A cysteine on a β-strand marks the site studied here, on a TusA family sulfurtransferase from an Anaerolineae bacterium. A loop leads into that strand, and a helix lies alongside it. The binder is a nanobody, and both chains are numbered sequentially rather than by an antibody scheme. All structures and outcomes are computed predictions, unconfirmed by experiment.

Target: MERKTQVETEASQSVFGANVFCDVGGKCCADGPIEEISALMRNLEPGQTLEVRATHVSVMADLGPWTRLTGNEIVQHENDRYLLRRGG

Starting nanobody: QVQLQESGGGLVMTGGSLRLSCAVSGRISSDSQIAWFRQAPGKEREFVSGMFWGKSITYSADSVKDRFTISRDKTKNTVYLQMNSLKPEDTAVYYCAASRGGGNTVKRLEKDYDYWGQGTQVTVSS

At the outset, the binder's S56, T58 and S60 pair backbone to backbone with the target's D23, F21 and N19. Between them, I57 packs against the target's cysteine, C22, and helix residue L40, while Y59 rests on target V20. CDR3 meets the helix at N43. Each design mutates the parent, meaning the best design so far, and is compared with it.

## Design 1: I57N

I57N replaces the CDR2 isoleucine that packs against target C22 and L40. This binder is a weaker predicted hit than the parent and is set aside. It has no reliable pose, probably because a polar amide is a poor partner for these nonpolar side chains.

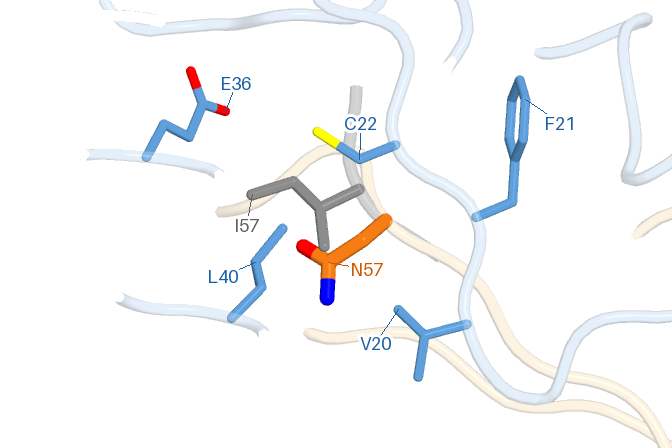
I57N near target V20, C22 and L40, with the old side chain gray, the new one orange and target residues blue. Each close-up shows one of several predicted models, with close polar atoms joined by dashes; the text goes by what most predictions agree on, which may be fewer bonds.

## Design 2: R108V

The binder's R108, in CDR3, only grazes target V20, N43 and L44. Carrying R108V, the binder is expected to attach less firmly, and the parent stays. No pose is predicted with confidence, which such marginal contacts do not explain.

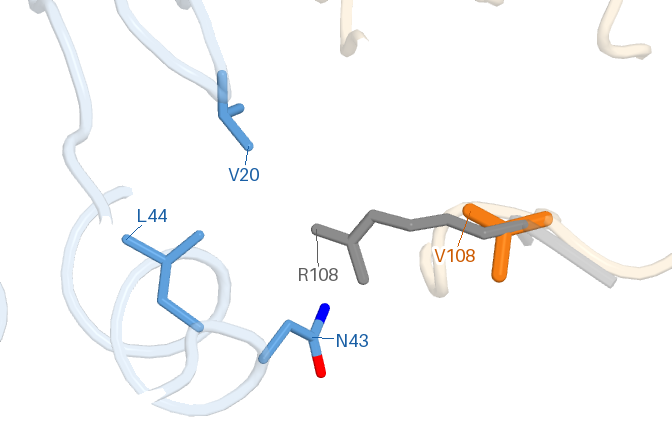
R108V beside target V20, N43 and L44.

## Design 3: T105R

The binder's T105, also in CDR3, rests against target N43. Under T105R, predicted affinity holds steady, and the mutation is not kept. Arginine packs on the same residue, as does the neighboring V106 now, but its length and charge apparently find no further partner.

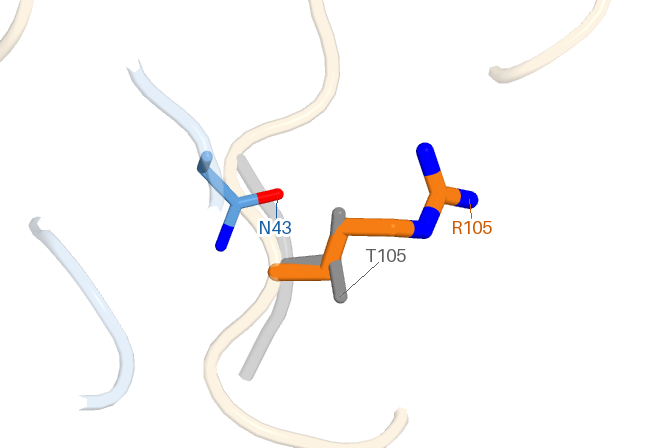
T105R beside target N43.

## Design 4: I57E+Y59E

In CDR2, I57 covers target C22 and L40, and Y59 covers V20. As a result of I57E+Y59E, computed affinity decreases, and both mutations are dropped. The pose becomes uncertain. Burying carboxylates against nonpolar residues is likely to be costly, though their separate effects are unknown.

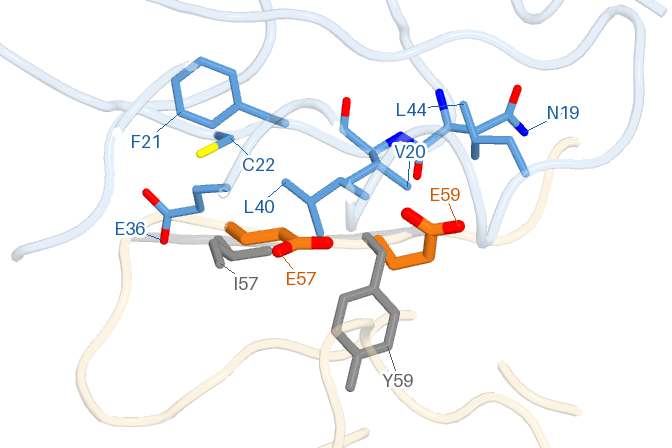
I57E+Y59E laid onto the parent's pose, with target V20, C22 and L40.

## Design 5: N104S

The binder's N104, in CDR3, brushes A39 and N43 of the target helix. With N104S, the binder is a predicted hit comparable to the parent, which is retained. The pose shifts and serine makes no lasting contact, suggesting that asparagine contributes little.

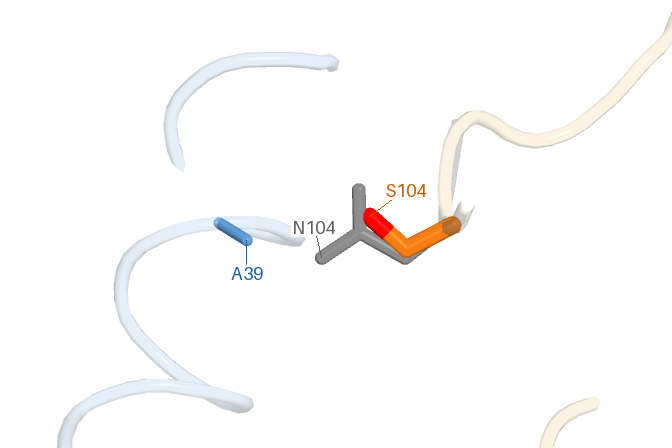
N104S near target A39.

## Design 6: Y59W+N104Y

Y59W+N104Y enlarges both the ring on target V20 and the residue that skims A39 and N43. Carrying the pair, the binder is predicted to attach more firmly, and it becomes the parent. W59 still rests on V20. Y104 packs along target E36, A39 and L40, hydrogen-bonds to E36 and makes a backbone hydrogen bond to N43. This wider grip on the helix plausibly helps, although the two mutations cannot be separated here.

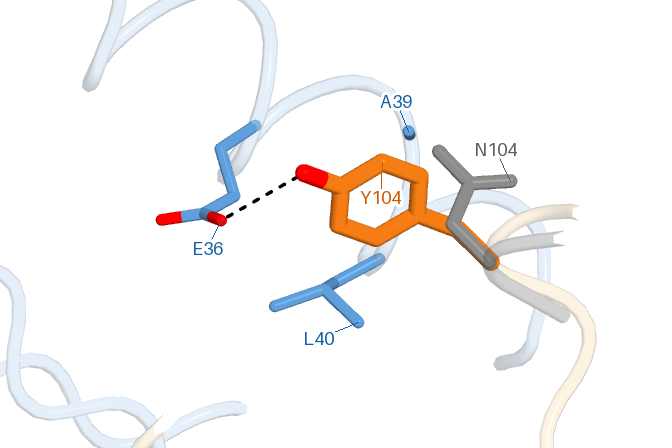
N104Y with target E36, A39 and L40.

## Design 7: K55Y+Y104F

The binder's K55, in CDR2, barely reaches target E36, to which Y104 hydrogen-bonds. Under K55Y+Y104F, modelled affinity goes down sharply, and the parent stands. No dependable pose emerges. The acidic E36 loses both a hydroxyl partner and a nearby positive charge, and either loss could matter.

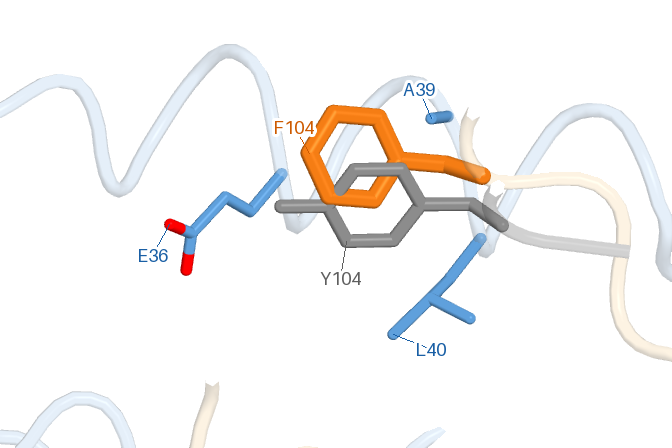
Y104F with target E36, A39 and L40.

## Design 8: V106L

The binder's V106, in CDR3, packs on target N43 and makes a backbone hydrogen bond to it. As a result of V106L, predicted affinity increases, and the mutation is carried forward. Leucine keeps those contacts and also reaches target V20 and L40. Its extra carbon seems to let it fill the nonpolar space between strand and helix.

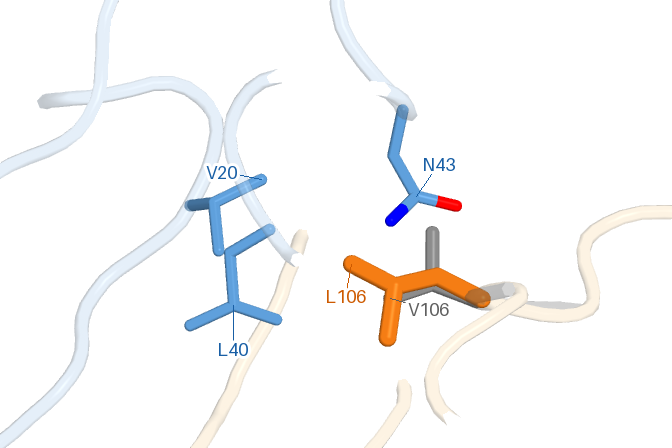
V106L with target V20, L40 and N43.

## Design 9: M51F+W59N

In CDR2, M51 makes no regular contact with the target, while W59 lies on V20. The binder with M51F+W59N is a much weaker predicted hit and is discarded. F51 stays clear of the target and N59 still touches V20, but the binder's L106 loses V20 and L40. Removing the large ring may loosen that shared patch, or F51 may disturb the nanobody itself.

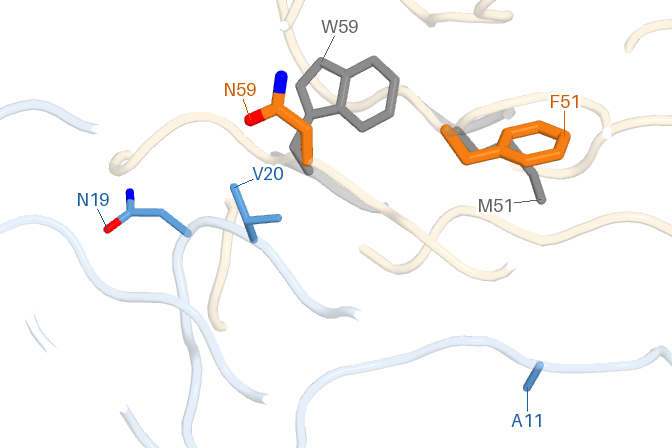
M51F+W59N near target A11, N19 and V20.

## Design 10: T58W+W59F

The binder's T58 pairs with the backbone of target F21, next to W59 on V20. Carrying T58W+W59F, the binder is expected to attach less firmly, so the parent remains. W58 keeps the pairing and packs on target E10 and F21, and F59 stays on V20. However, the binder's K65 loses its packing on G17, and L106 leaves L40. New contacts in one place apparently fail to repay poorer seating elsewhere.

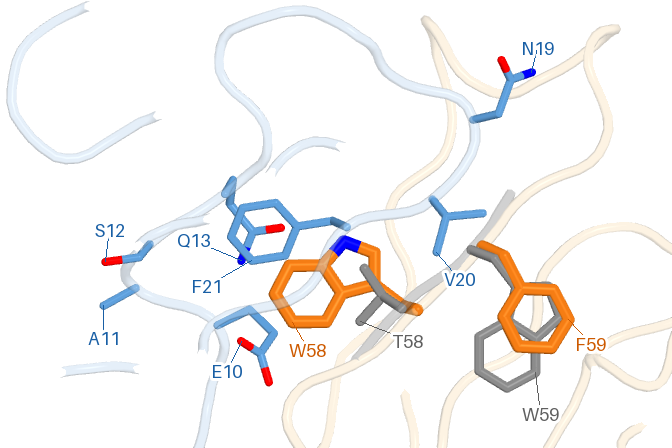
T58W+W59F with target E10, V20 and F21.

## Design 11: I57H+L106G

The binder's I57 and L106 both touch target L40, with I57 also on C22 and L106 on V20 and N43. Under I57H+L106G, predicted affinity drops steeply, and neither mutation is kept. The complex has no trustworthy pose. A polar ring and a missing side chain probably leave the nonpolar patch poorly covered.

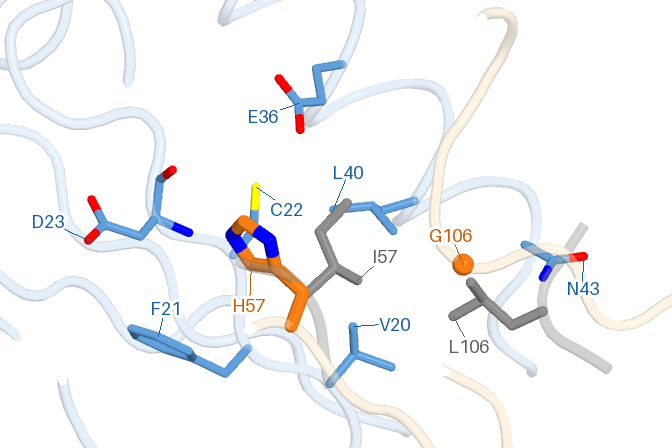
I57H+L106G near target V20, C22, L40 and N43.

## Design 12: L106W

The binder's L106 sits among target V20, L40 and N43. As a result of L106W, computed affinity decreases greatly, and leucine is retained. Tryptophan touches the same residues and L44 too, but the pose shifts and the backbone hydrogen bonds from positions 104 and 106 to N43 disappear. The indole appears too bulky for CDR3 to sit close to the helix.

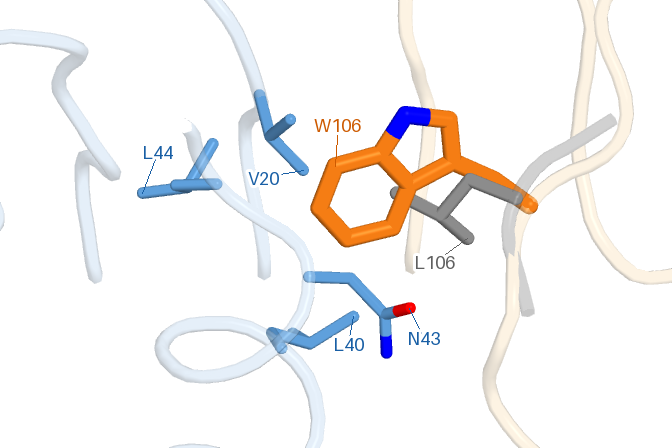
L106W with target V20, L40, N43 and L44.

## Design 13: S56K+I57L

The binder's S56 packs on target D23 and pairs with its backbone, while I57 lies on C22 and L40. With S56K+I57L, the binder is a far weaker predicted hit, and the parent stays. Both new residues keep the old contacts, which therefore do not explain the loss. Isoleucine's β-branched shape may suit the paired strand better, but lysine could equally be responsible.

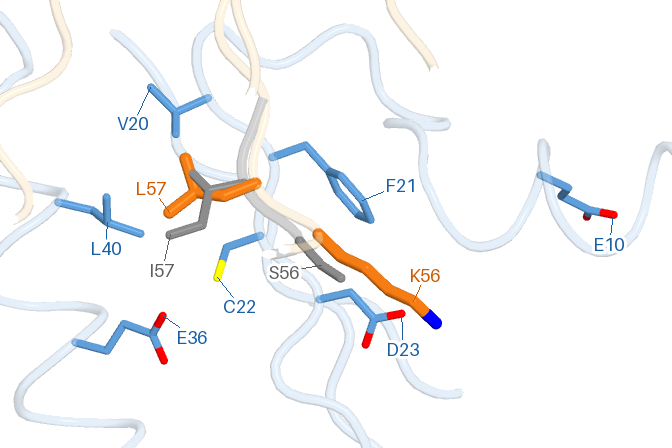
S56K+I57L with target C22, D23 and L40.

## Design 14: Y104I

The binder's Y104 spans target E36, A39 and L40, with hydrogen bonds to E36 and N43. Carrying Y104I, the binder is predicted to attach less firmly and is not pursued. Isoleucine merely brushes A39 and N43, much as asparagine did. This single mutation suggests that nonpolar character is not enough, and that tyrosine's reach and hydrogen bonding are useful.

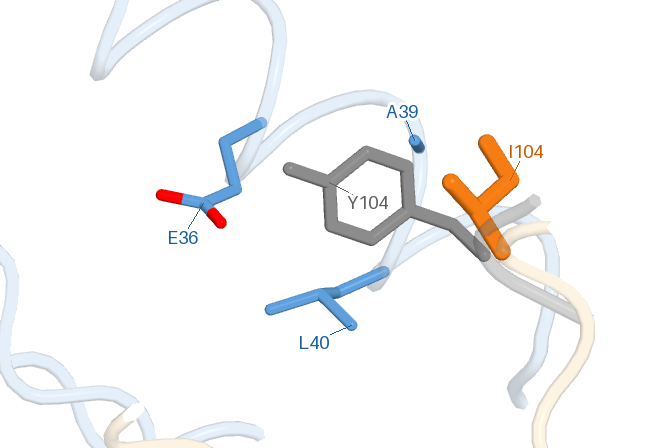
Y104I with target E36, A39 and L40.

## Design 15: T58I+L106E

The binder's T58 pairs with target F21, and L106 contacts V20, L40 and N43. Under T58I+L106E, modelled affinity falls a long way, leaving the parent in place. The pose is unresolved. A charge between V20 and L40 is a plausible cause, since isoleucine can make the same backbone bonds as threonine, but neither mutation is tested alone.

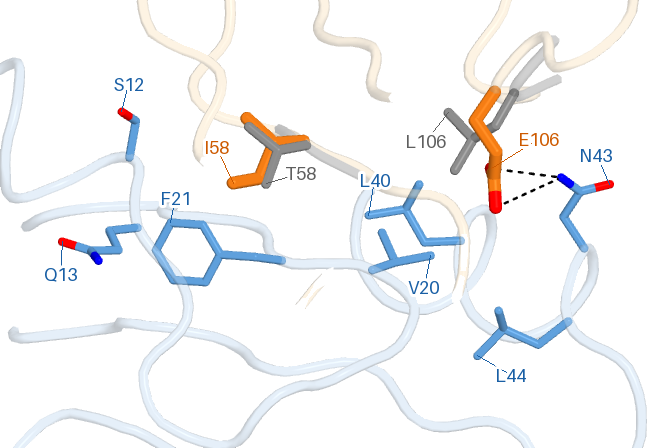
T58I+L106E near target V20, F21, L40 and N43.

## Design 16: S99N+R108E

In CDR3, S99 has no stable target contact, and R108 only skims target V20 and N43. As a result of S99N+R108E, predicted affinity increases, and this design becomes the parent. Neither new residue touches the target consistently, and the binder's K65 loses its packing on G17, so contacts do not account for the gain. Altered loop shape or overall charge might.

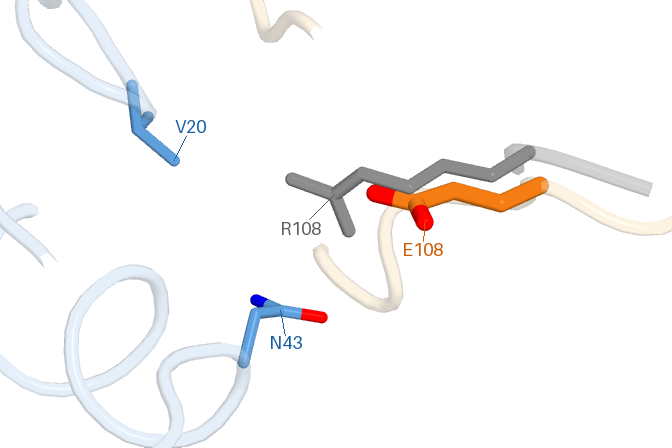
R108E near target V20 and N43.

## Design 17: I57M+W59Q

The binder's I57 and W59 together cover target V20, C22 and L40. The binder with I57M+W59Q is a much weaker predicted hit and is rejected. It settles into no convincing pose. Both replacements are flexible and glutamine is polar, so they may fit this surface less closely than a branched chain and a rigid ring.

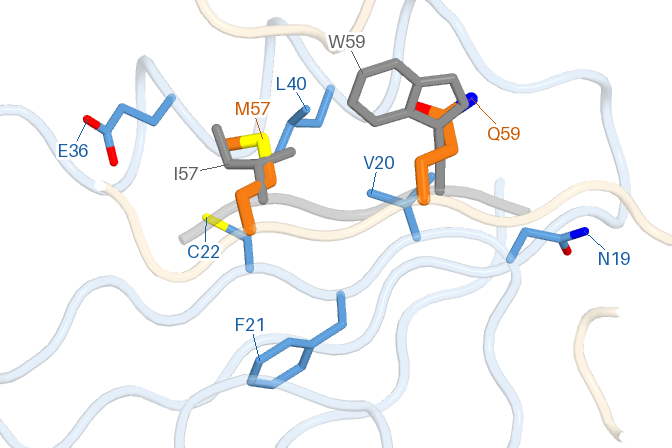
I57M+W59Q near target V20, C22 and L40.

## Design 18: I57W+Y104H

The binder's I57 meets target C22 and L40, while Y104 extends from L40 and A39 to E36. Carrying I57W+Y104H, the binder is expected to attach far less firmly, and the parent is unchanged. No pose can be assigned securely. Tryptophan may crowd the space beside C22, and histidine may fall short of E36.

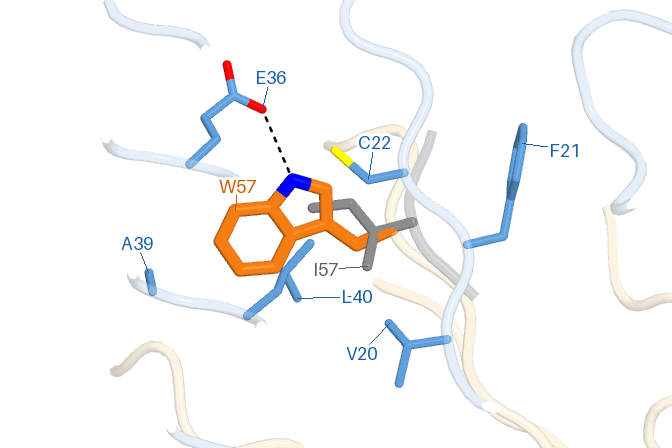
I57W near target C22, E36 and L40.

## Design 19: I57K+Y104G

I57K+Y104G places a charge where isoleucine packs on target C22 and L40, and removes the ring lying along E36, A39 and L40. Under these mutations, predicted affinity goes down heavily, and both are discarded. The pose is again uncertain, consistent with losing packing on L40 from both CDR2 and CDR3.

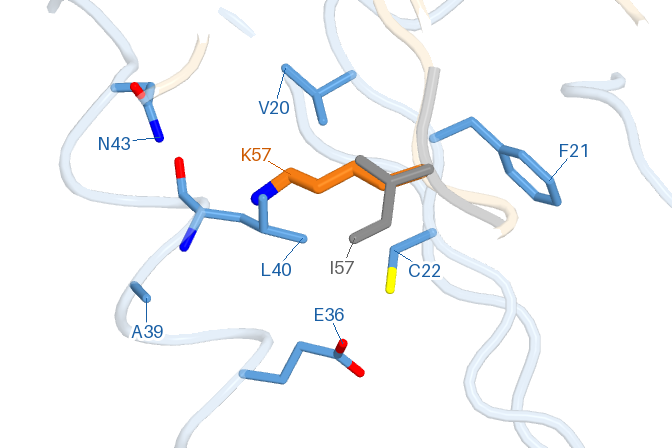
I57K laid onto the parent's pose, with target C22, E36 and L40.

## What the target favors

The best design overall is design 16, which carries Y59W+S99N+N104Y+V106L+R108E. Its interface is modelled with confidence, and it is predicted to bind far better than the starting nanobody.

Final nanobody: QVQLQESGGGLVMTGGSLRLSCAVSGRISSDSQIAWFRQAPGKEREFVSGMFWGKSITWSADSVKDRFTISRDKTKNTVYLQMNSLKPEDTAVYYCAANRGGGYTLKELEKDYDYWGQGTQVTVSS

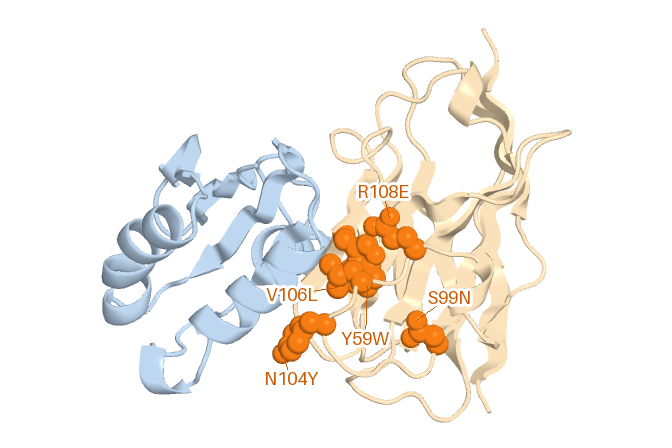
The final complex, with the target pale blue, the binder pale orange and side chains that differ from the start as orange spheres.

The predictions favor a binder that pairs with the target's strand and covers the nonpolar patch between strand and helix. Binder positions 56, 58 and 60 supply the backbone pairing with D23, F21 and N19. The framework residues D62, K65 and T69 add contacts with the target loop at N19, G17 and Q13, although their importance is untested.

On the patch, the predictions favor isoleucine at binder position 57, against target C22 and L40. Every design that replaces it fares worse, though only asparagine is tried alone. Position 59 appears to suit a large aromatic ring over V20, with tryptophan in the best design. Position 106 favors leucine, which reaches V20 and L40 where valine does not, without the bulk of tryptophan. Position 104 favors tyrosine, lying along the helix and hydrogen-bonding to E36. S99N+R108E is favored as a pair, for reasons the contacts leave open.

The predictions argue against polar or charged side chains on V20, C22 and L40, against glycine at binder positions 104 and 106, and against added bulk that gains contacts at the expense of CDR3's backbone hydrogen bonds to N43.